A glutamate on a helix of the target, an archaeal ATP-cone domain-containing protein, stood out at the modelled binding site, where the starting nanobody surrounded it with aromatic rings and an arginine. Each gain or loss of binding described here, like each structure, came from computation and not from experiment.

Target sequence: MVLIVKRKGHKEKFDEKKAYASCYYAARNCHYSEQKSEKIASAALSKLKSWLKGKNEIDSAELFQFIAKQLKQIDKDAGFMYETHRDIN

Starting nanobody: QVQLVESGGGLVQAEGSLRLSCLVSGDSFNSLFLGWYRQAPGKQREFVARIFVNGITDYADSVRGRFTISKDNSKKTLYLQMGSLQPEDTAVYYCRLLGDETYWGQGTQVTVSS

Co-folded model of the target and the binder:
Amino acid sequence: MVLIVKRKGHKEKFDEKKAYASCYYAARNCHYSEQKSEKIASAALSKLKSWLKGKNEIDSAELFQFIAKQLKQIDKDAGFMYETHRDIN
Amino acid sequence: QVQLVESGGGLVQAEGSLRLSCLVSGDSFNSLFLGWYRQAPGKQREFVARIFVNGITDYADSVRGRFTISKDNSKKTLYLQMGSLQPEDTAVYYCRLLGDETYWGQGTQVTVSS
């Protein structure tokens, strides 16, 4: 179980389902097909789960930056969309 | 394992409405997403709609504004409310669940007569 430390010190449980949806929606906002968006989100989630292995806590800013970086490596425009449309999460 | 059973298909006249249901049984209703796909005769299976655990929805452009996806967690049921039906909506409609694996229902036939 991984906890996310918010800016004001509040902690919440990491939810991979929310991370997946955020990545998927970032790709859809690039006007990618449903199939491509699913592929991008799955790849990002896989890297995120691997990065979180063995961690107990992470900062929310650190989590956001890691997801944005992975998305940019997978698909530059989807990563940019995620980074600039943060409130969709 | 997870099992998906669709129901609610049938014959309907153009401009009519129909509600499809998908009962999810087994280990988990909580998944990455649940969705509807369809396959018309001679065509590839295509995306119709999906709903994520956080309630965000997505639709194919051809059904946006006419179809509504929803779920009832207490009944473990996914719905597709289909309105303003047209003959091109004729297809077998499939329920899909993506979790650790992807699961498909057996499908339900929707036929829209002109």

That glutamate was E34. The target's mostly helical site also offered a second acid, E38, a tyrosine patch formed by Y20, Y24 and Y25, and basic residues including K17, R28 and K49. Numbering is sequential along each chain and follows no antibody scheme. Each candidate was made by mutating the best nanobody so far, called the parent sequence.

## Candidate 1

D58->Y/L98->W placed large rings in CDR2 and CDR3. D58 had hydrogen-bonded to target Y24 and formed a salt bridge with R28, while L98 had grazed target Y20 and E38. Predicted affinity fell sharply, and no reliable binding geometry emerged. Losing the charge pair with R28 was a plausible cause, though the bulky tryptophan could also have contributed.

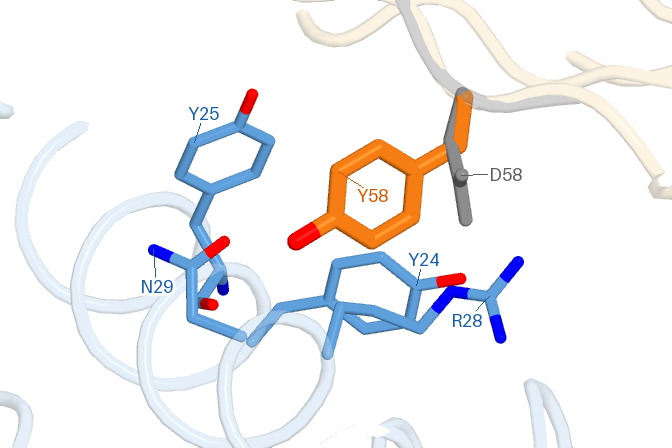
D58->Y overlaid on the parent pose, with the old side chain gray, the new one orange, and target Y24, Y25 and R28 blue. These views use one predicted model apiece and draw its polar contacts as dashes; the discussion ignores those that don't recur across predictions.

## Candidate 2

In N30->T/V53->Y/R96->P, the first two mutations lay near target K17, which N30 had brushed and V53 had rested against. R96 in CDR3 had been salt-bridged to target E38. The candidate scored far below the parent sequence, and its contacts were uncertain. Proline removed the charge facing E38 and may have distorted the base of CDR3.

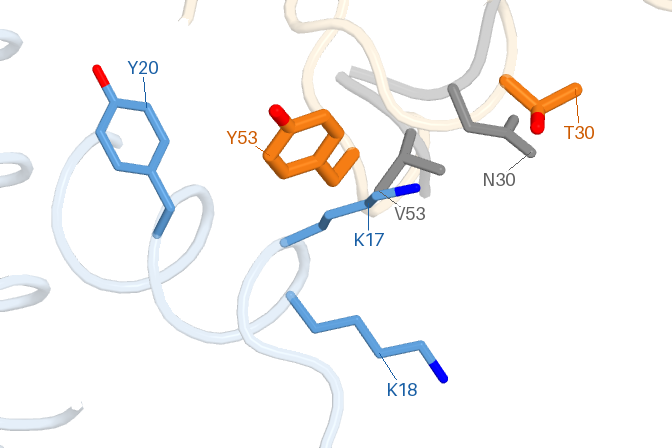
V53->Y and N30->T on the parent pose, beside target K17, K18 and Y20.

## Candidate 3

R50->S/N54->D/I56->V altered only CDR2. R50 had lain against target Y24 and bridged E34 and E38, N54 had just reached target A21, and I56 had leaned on target Y25. Predicted binding was greatly reduced, with no dependable pose. Serine, short and neutral, probably could not replace arginine between the glutamates.

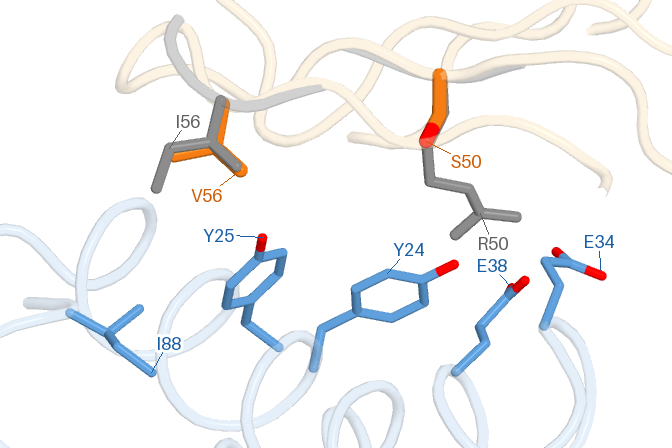
R50->S and I56->V on the parent pose, with target Y24, Y25, E34 and E38.

## Candidate 4

F52->Y/Y59->Q changed two CDR2 aromatics. F52 had nestled among target Y20, A21 and Y24, and Y59 had made a backbone hydrogen bond to target R28. The predicted effect was strongly negative, and the nanobody could not be placed with confidence. The added hydroxyl may have been hard to bury near A21, but its effect was not separated from that of the glutamine.

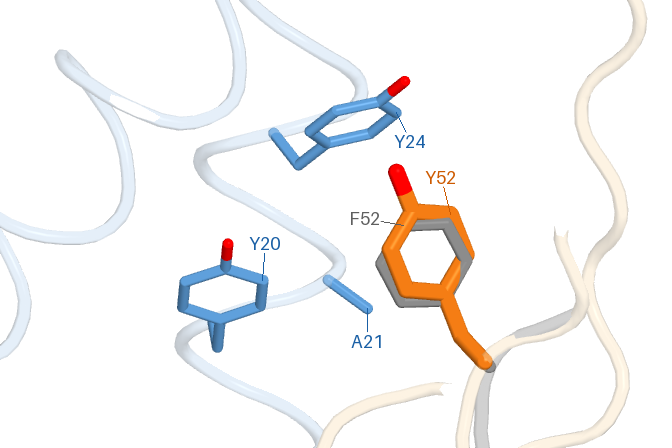
F52->Y superimposed on the parent pose, among target Y20, A21 and Y24.

## Candidate 5

F33->H/F52->Y/R96->T replaced the CDR1 ring lying on target Y20 and E38, the CDR2 ring over target A21, and an arginine paired with E38. Predicted affinity dropped steeply. No trustworthy new contacts were available, but more polar rings and a missing positive charge would plausibly suit this aromatic and acidic surface less well.

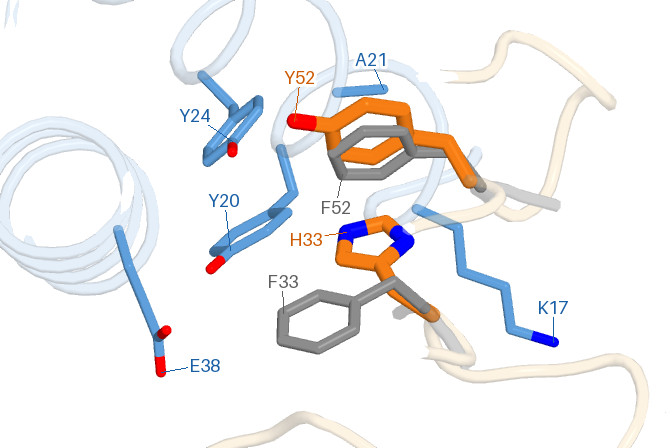
F52->Y and F33->H on the parent pose, near target Y20, A21, Y24 and E38.

## Candidate 6

L32->I/F52->I/D58->E affected the packing of L32 against target K17, Y20 and L45, the seat of F52 in the tyrosine patch, and the bonds from D58 to target Y24 and R28. This candidate scored far below the parent sequence and had no convincing pose. Since hydrophobicity and charge were broadly preserved, side-chain shape or length probably mattered at one or more of these positions.

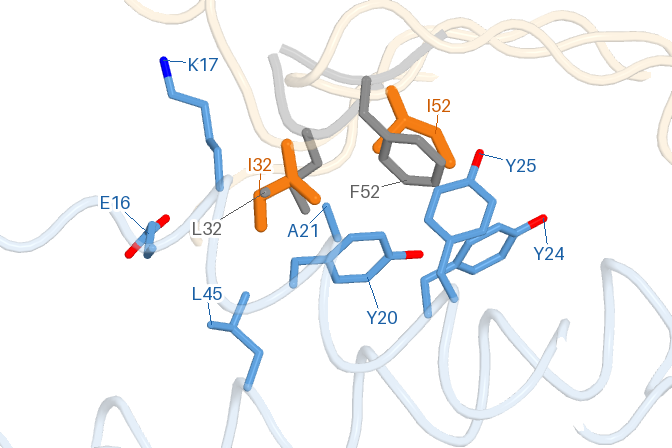
L32->I and F52->I with target K17, Y20, A21, Y24 and L45.

## Candidate 7

V53->R/R96->F exchanged the valine against target K17 and the arginine paired with target E38. Predicted binding was much reduced, leaving the interface undefined. Electrostatics offered a likely explanation: a positive charge had been added beside a lysine and another removed from beside a glutamate.

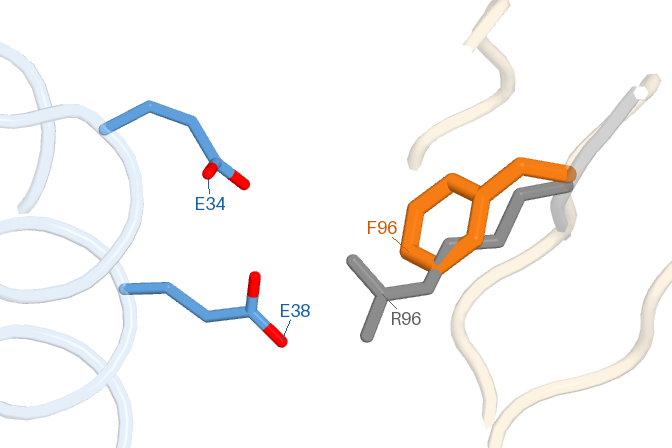
R96->F laid over the parent pose, facing target E34 and E38.

## Candidate 8

F52->R/L98->R introduced two arginines. F52 had covered target Y20, A21 and Y24, whereas L98 had only skimmed target Y20 and E38. The predicted effect was large and negative, and the binding mode was unclear. A charged, flexible chain was probably a poor substitute for the ring at binder position 52, whatever R98 might have offered the nearby acid.

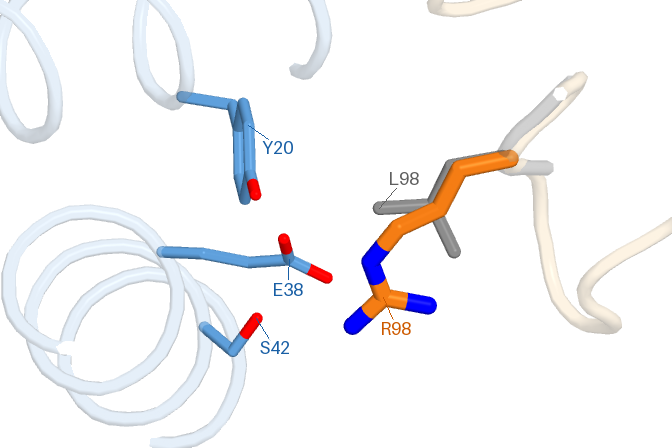
L98->R on the parent pose, near target Y20, E38 and S42.

## Candidate 9

F33->Q/R50->L/L98->Y changed residues around target E38. F33 had pressed against it and Y20, R50 had bridged it and E34, and L98 had made only slight contact. Predicted affinity fell a long way, with no credible placement on the target. Leucine could not balance the glutamates, and glutamine probably gave up aromatic packing.

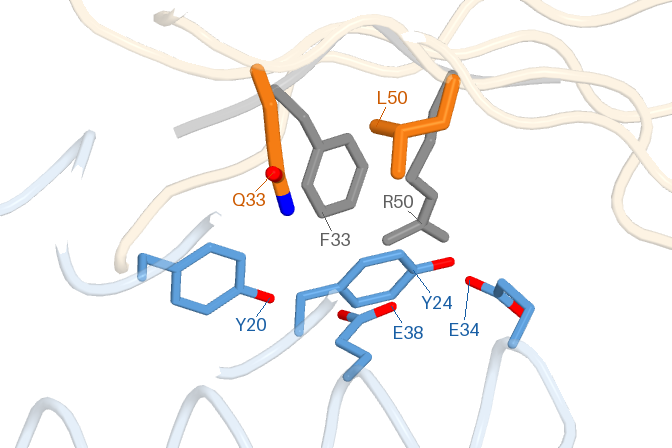
R50->L and F33->Q on the parent pose, with target Y20, Y24, E34 and E38.

## Candidate 10

R50->Y/V53->Y/R96->N replaced both arginines facing the target's E34 and E38 patch, along with the valine on target K17. The result scored far below the parent sequence. Its contacts could not be established, but neutral hydrogen-bonding groups seemed unlikely to make up for the missing salt bridges.

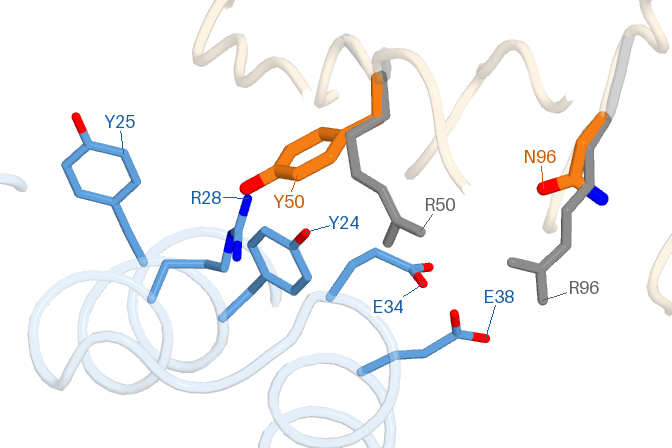
R50->Y and R96->N overlaid on the parent pose, near target Y24, R28, E34 and E38.

## Candidate 11

D58->Y/R96->L removed the aspartate linked to target Y24 and R28 and the arginine linked to target E38. Predicted binding was heavily reduced, and the pose was unreliable. The nanobody's net charge was unchanged, which suggested that local pairing or fit mattered more here than overall charge.

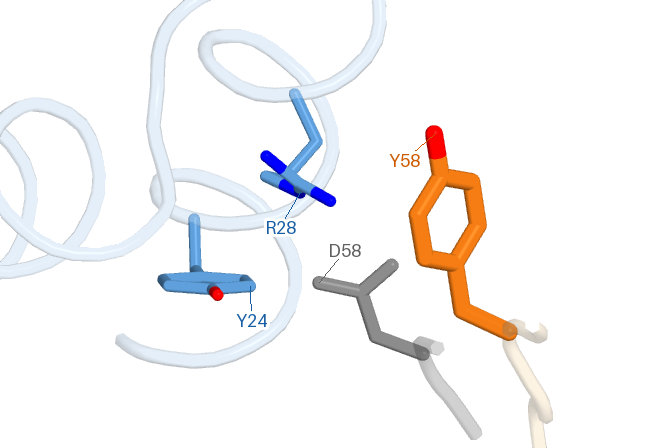
D58->Y beside target Y24 and R28.

## Candidate 12

L34->M/L98->G replaced two leucines. L34 in CDR1 had no persistent contact with the target, and L98 in CDR3 had lightly touched target Y20 and E38. Predicted affinity rose, and this candidate became the parent sequence.

Neither new residue made a steady contact, but binder D100 gained a salt bridge with target K49. Glycine may have let CDR3 bend enough to bring those charges together, an idea compatible with the earlier losses when position 98 held tryptophan, arginine or tyrosine. Those candidates carried other mutations, however, and M34 could also have helped by adjusting the nanobody's internal packing.

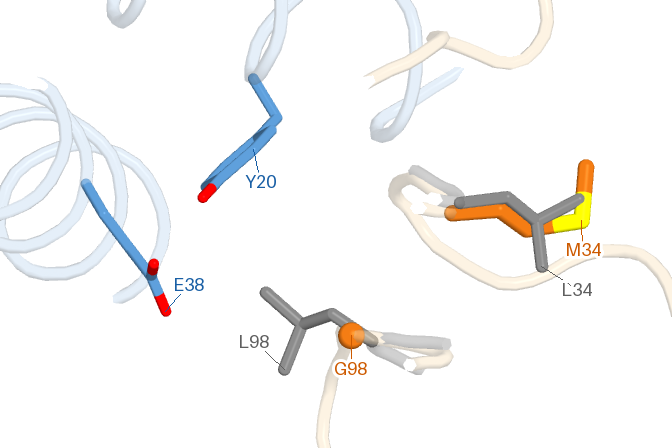
L98->G and L34->M, shown with target Y20 and E38.

## Candidate 13

L32->F/R50->S enlarged the residue against target K17, Y20 and L45 and shortened the one spanning target E34 and E38. It scored far below the new parent sequence, without a well-defined complex. As in candidate 3, the loss of arginine was a likely cause, perhaps compounded by crowding from the phenylalanine.

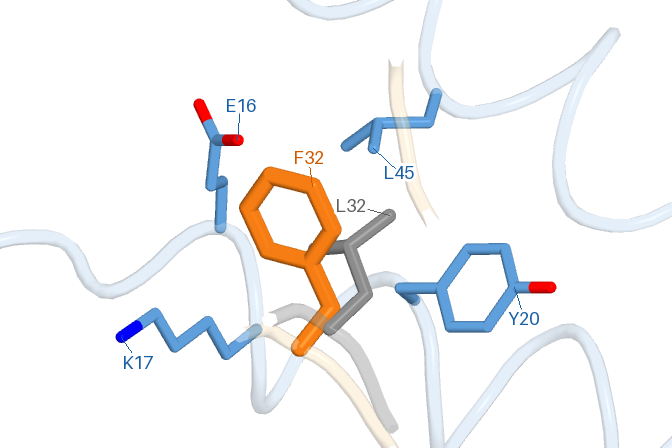
L32->F on the parent pose, among target E16, K17, Y20 and L45.

## Candidate 14

L32->A/F33->L/D100->W trimmed the CDR1 side chains resting on target Y20 and replaced the aspartate paired with target K49. The predicted effect was severely negative. The model gave no firm picture of the new interface, but smaller residues may have left Y20 poorly covered, and tryptophan could not keep the salt bridge.

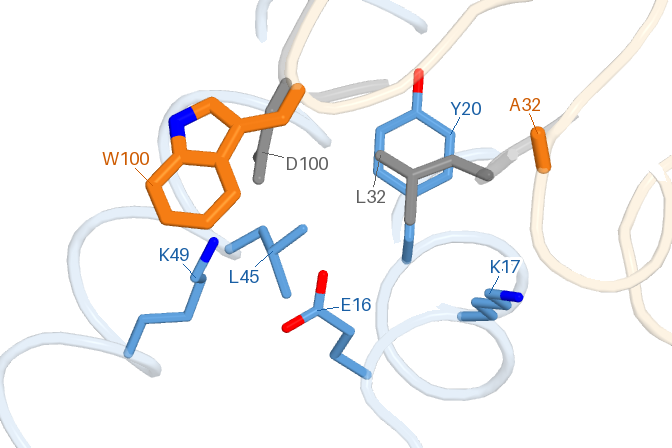
D100->W and L32->A on the parent pose, with target K17, Y20, L45 and K49.

## Candidate 15

F33->Y/R50->Y/Y59->F changed the ring on target Y20 and E38, the arginine between the target glutamates, and the residue with a backbone hydrogen bond to target R28. Predicted affinity fell markedly, and the nanobody's position was uncertain. Phenylalanine could in principle keep a backbone bond, so the lost charge or the extra hydroxyl at position 33 seemed a likelier cause.

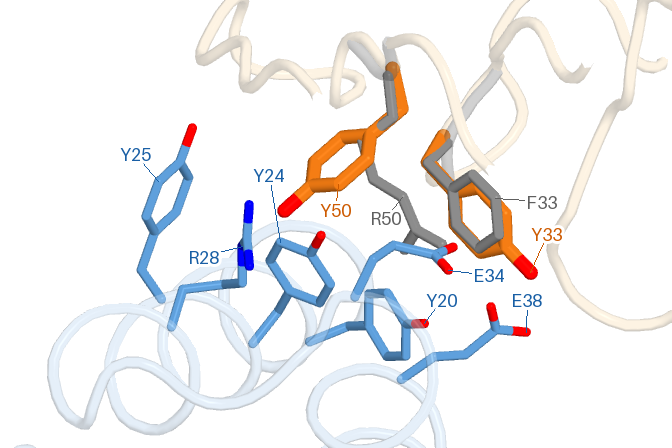
R50->Y and F33->Y on the parent pose, near target Y20, Y24, E34 and E38.

## Candidate 16

S31->E/I56->R added charges where S31 had brushed target K17 and I56 had sat against target Y25. Predicted binding was greatly reduced. With no reliable pose, the contacts did not explain the size of the loss, although Y25 may have favored a compact nonpolar neighbor over arginine.

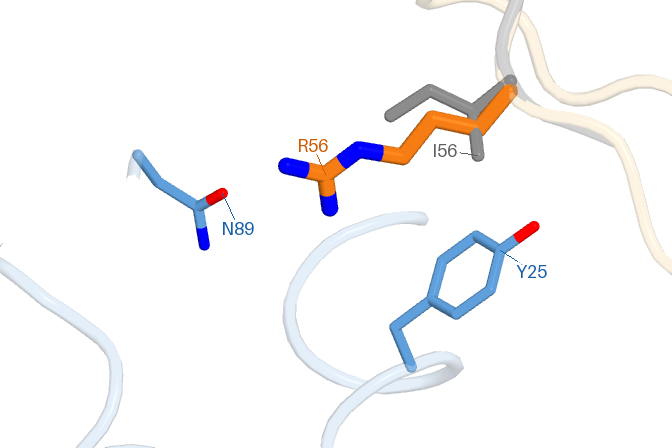
I56->R superimposed on the parent pose, beside target Y25 and N89.

## Candidate 17

N54->P/I56->L/T57->E fell within CDR2. N54 had grazed target A21, I56 had rested on target Y25, and T57 had made a backbone hydrogen bond to that tyrosine. Predicted binding was improved, and all three mutations passed into the parent sequence.

L56 kept the packing against Y25, E57 kept the backbone bond, and P54 made no lasting contact. Elsewhere, binder L32 gained contact with target E16, while binder K71 came near target K17, a potentially repulsive pairing. Proline may have stiffened the loop in a useful shape while leucine preserved its nonpolar face, but no single mutation could be credited.

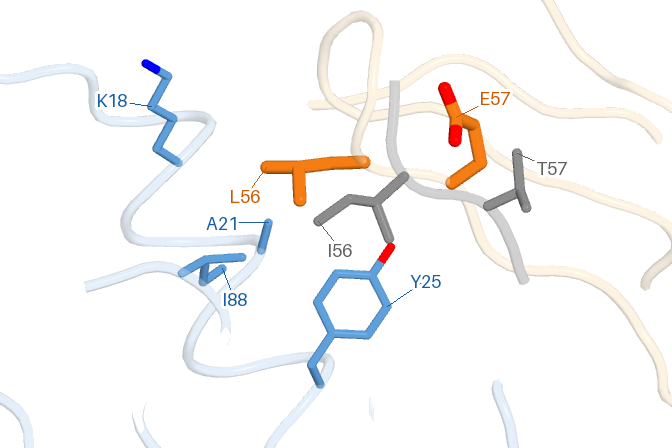
I56->L and T57->E with target K18, A21, Y25 and I88.

## Candidate 18

L32->E/F33->P/F52->I changed residues gathered around target Y20. L32 had also touched target E16 and L45, F33 had met target E38, and F52 had reached target A21, Y24 and Y25. The candidate scored far below the parent sequence, with no secure binding mode. An acid near E16, a proline in CDR1 and the loss of both rings could each have disrupted the fit.

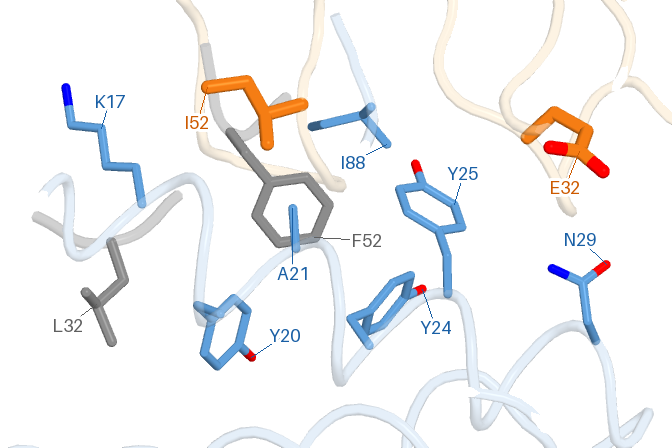
F52->I and L32->E with target K17, Y20, A21, Y24 and Y25.

## The resulting design

Candidate 17 was the best overall, carrying L34->M/N54->P/I56->L/T57->E/L98->G. Its predicted binding was much improved over the starting nanobody, and its interface was modelled with confidence.

Final sequence: QVQLVESGGGLVQAEGSLRLSCLVSGDSFNSLFMGWYRQAPGKQREFVARIFVPGLEDYADSVRGRFTISKDNSKKTLYLQMGSLQPEDTAVYYCRLGGDETYWGQGTQVTVSS

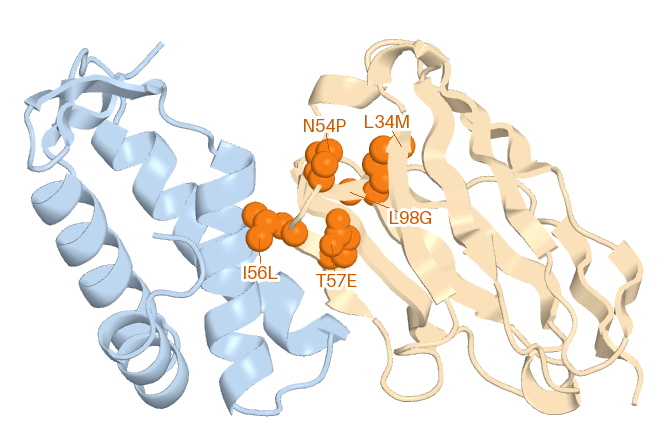
The whole final complex, with the target pale blue, the nanobody pale orange and the side chains that differ from the start as orange spheres.

The predictions favored a binder that covered the target's tyrosines with nonpolar side chains: L32 and F33 on Y20, F52 across the patch, and leucine or isoleucine at position 56 against Y25. Around these they favored matching charges, with binder R50 facing target E34 and E38, R96 facing E38, D58 facing R28, and D100 facing K49. The nanobody's framework residues Y37 and F47 also enclosed E34, but were never varied.

Every candidate that altered binder L32, F33, R50, F52, D58 or R96 scored far lower, although mutations always came in groups and individual costs remained unknown. The predictions thus argued against removing the paired charges, adding polarity over the tyrosines, or assuming that a similar side chain would fit the core. They favored keeping that core and adjusting residues at its edges, including loop positions where glycine or proline might shape the backbone without directly engaging the target.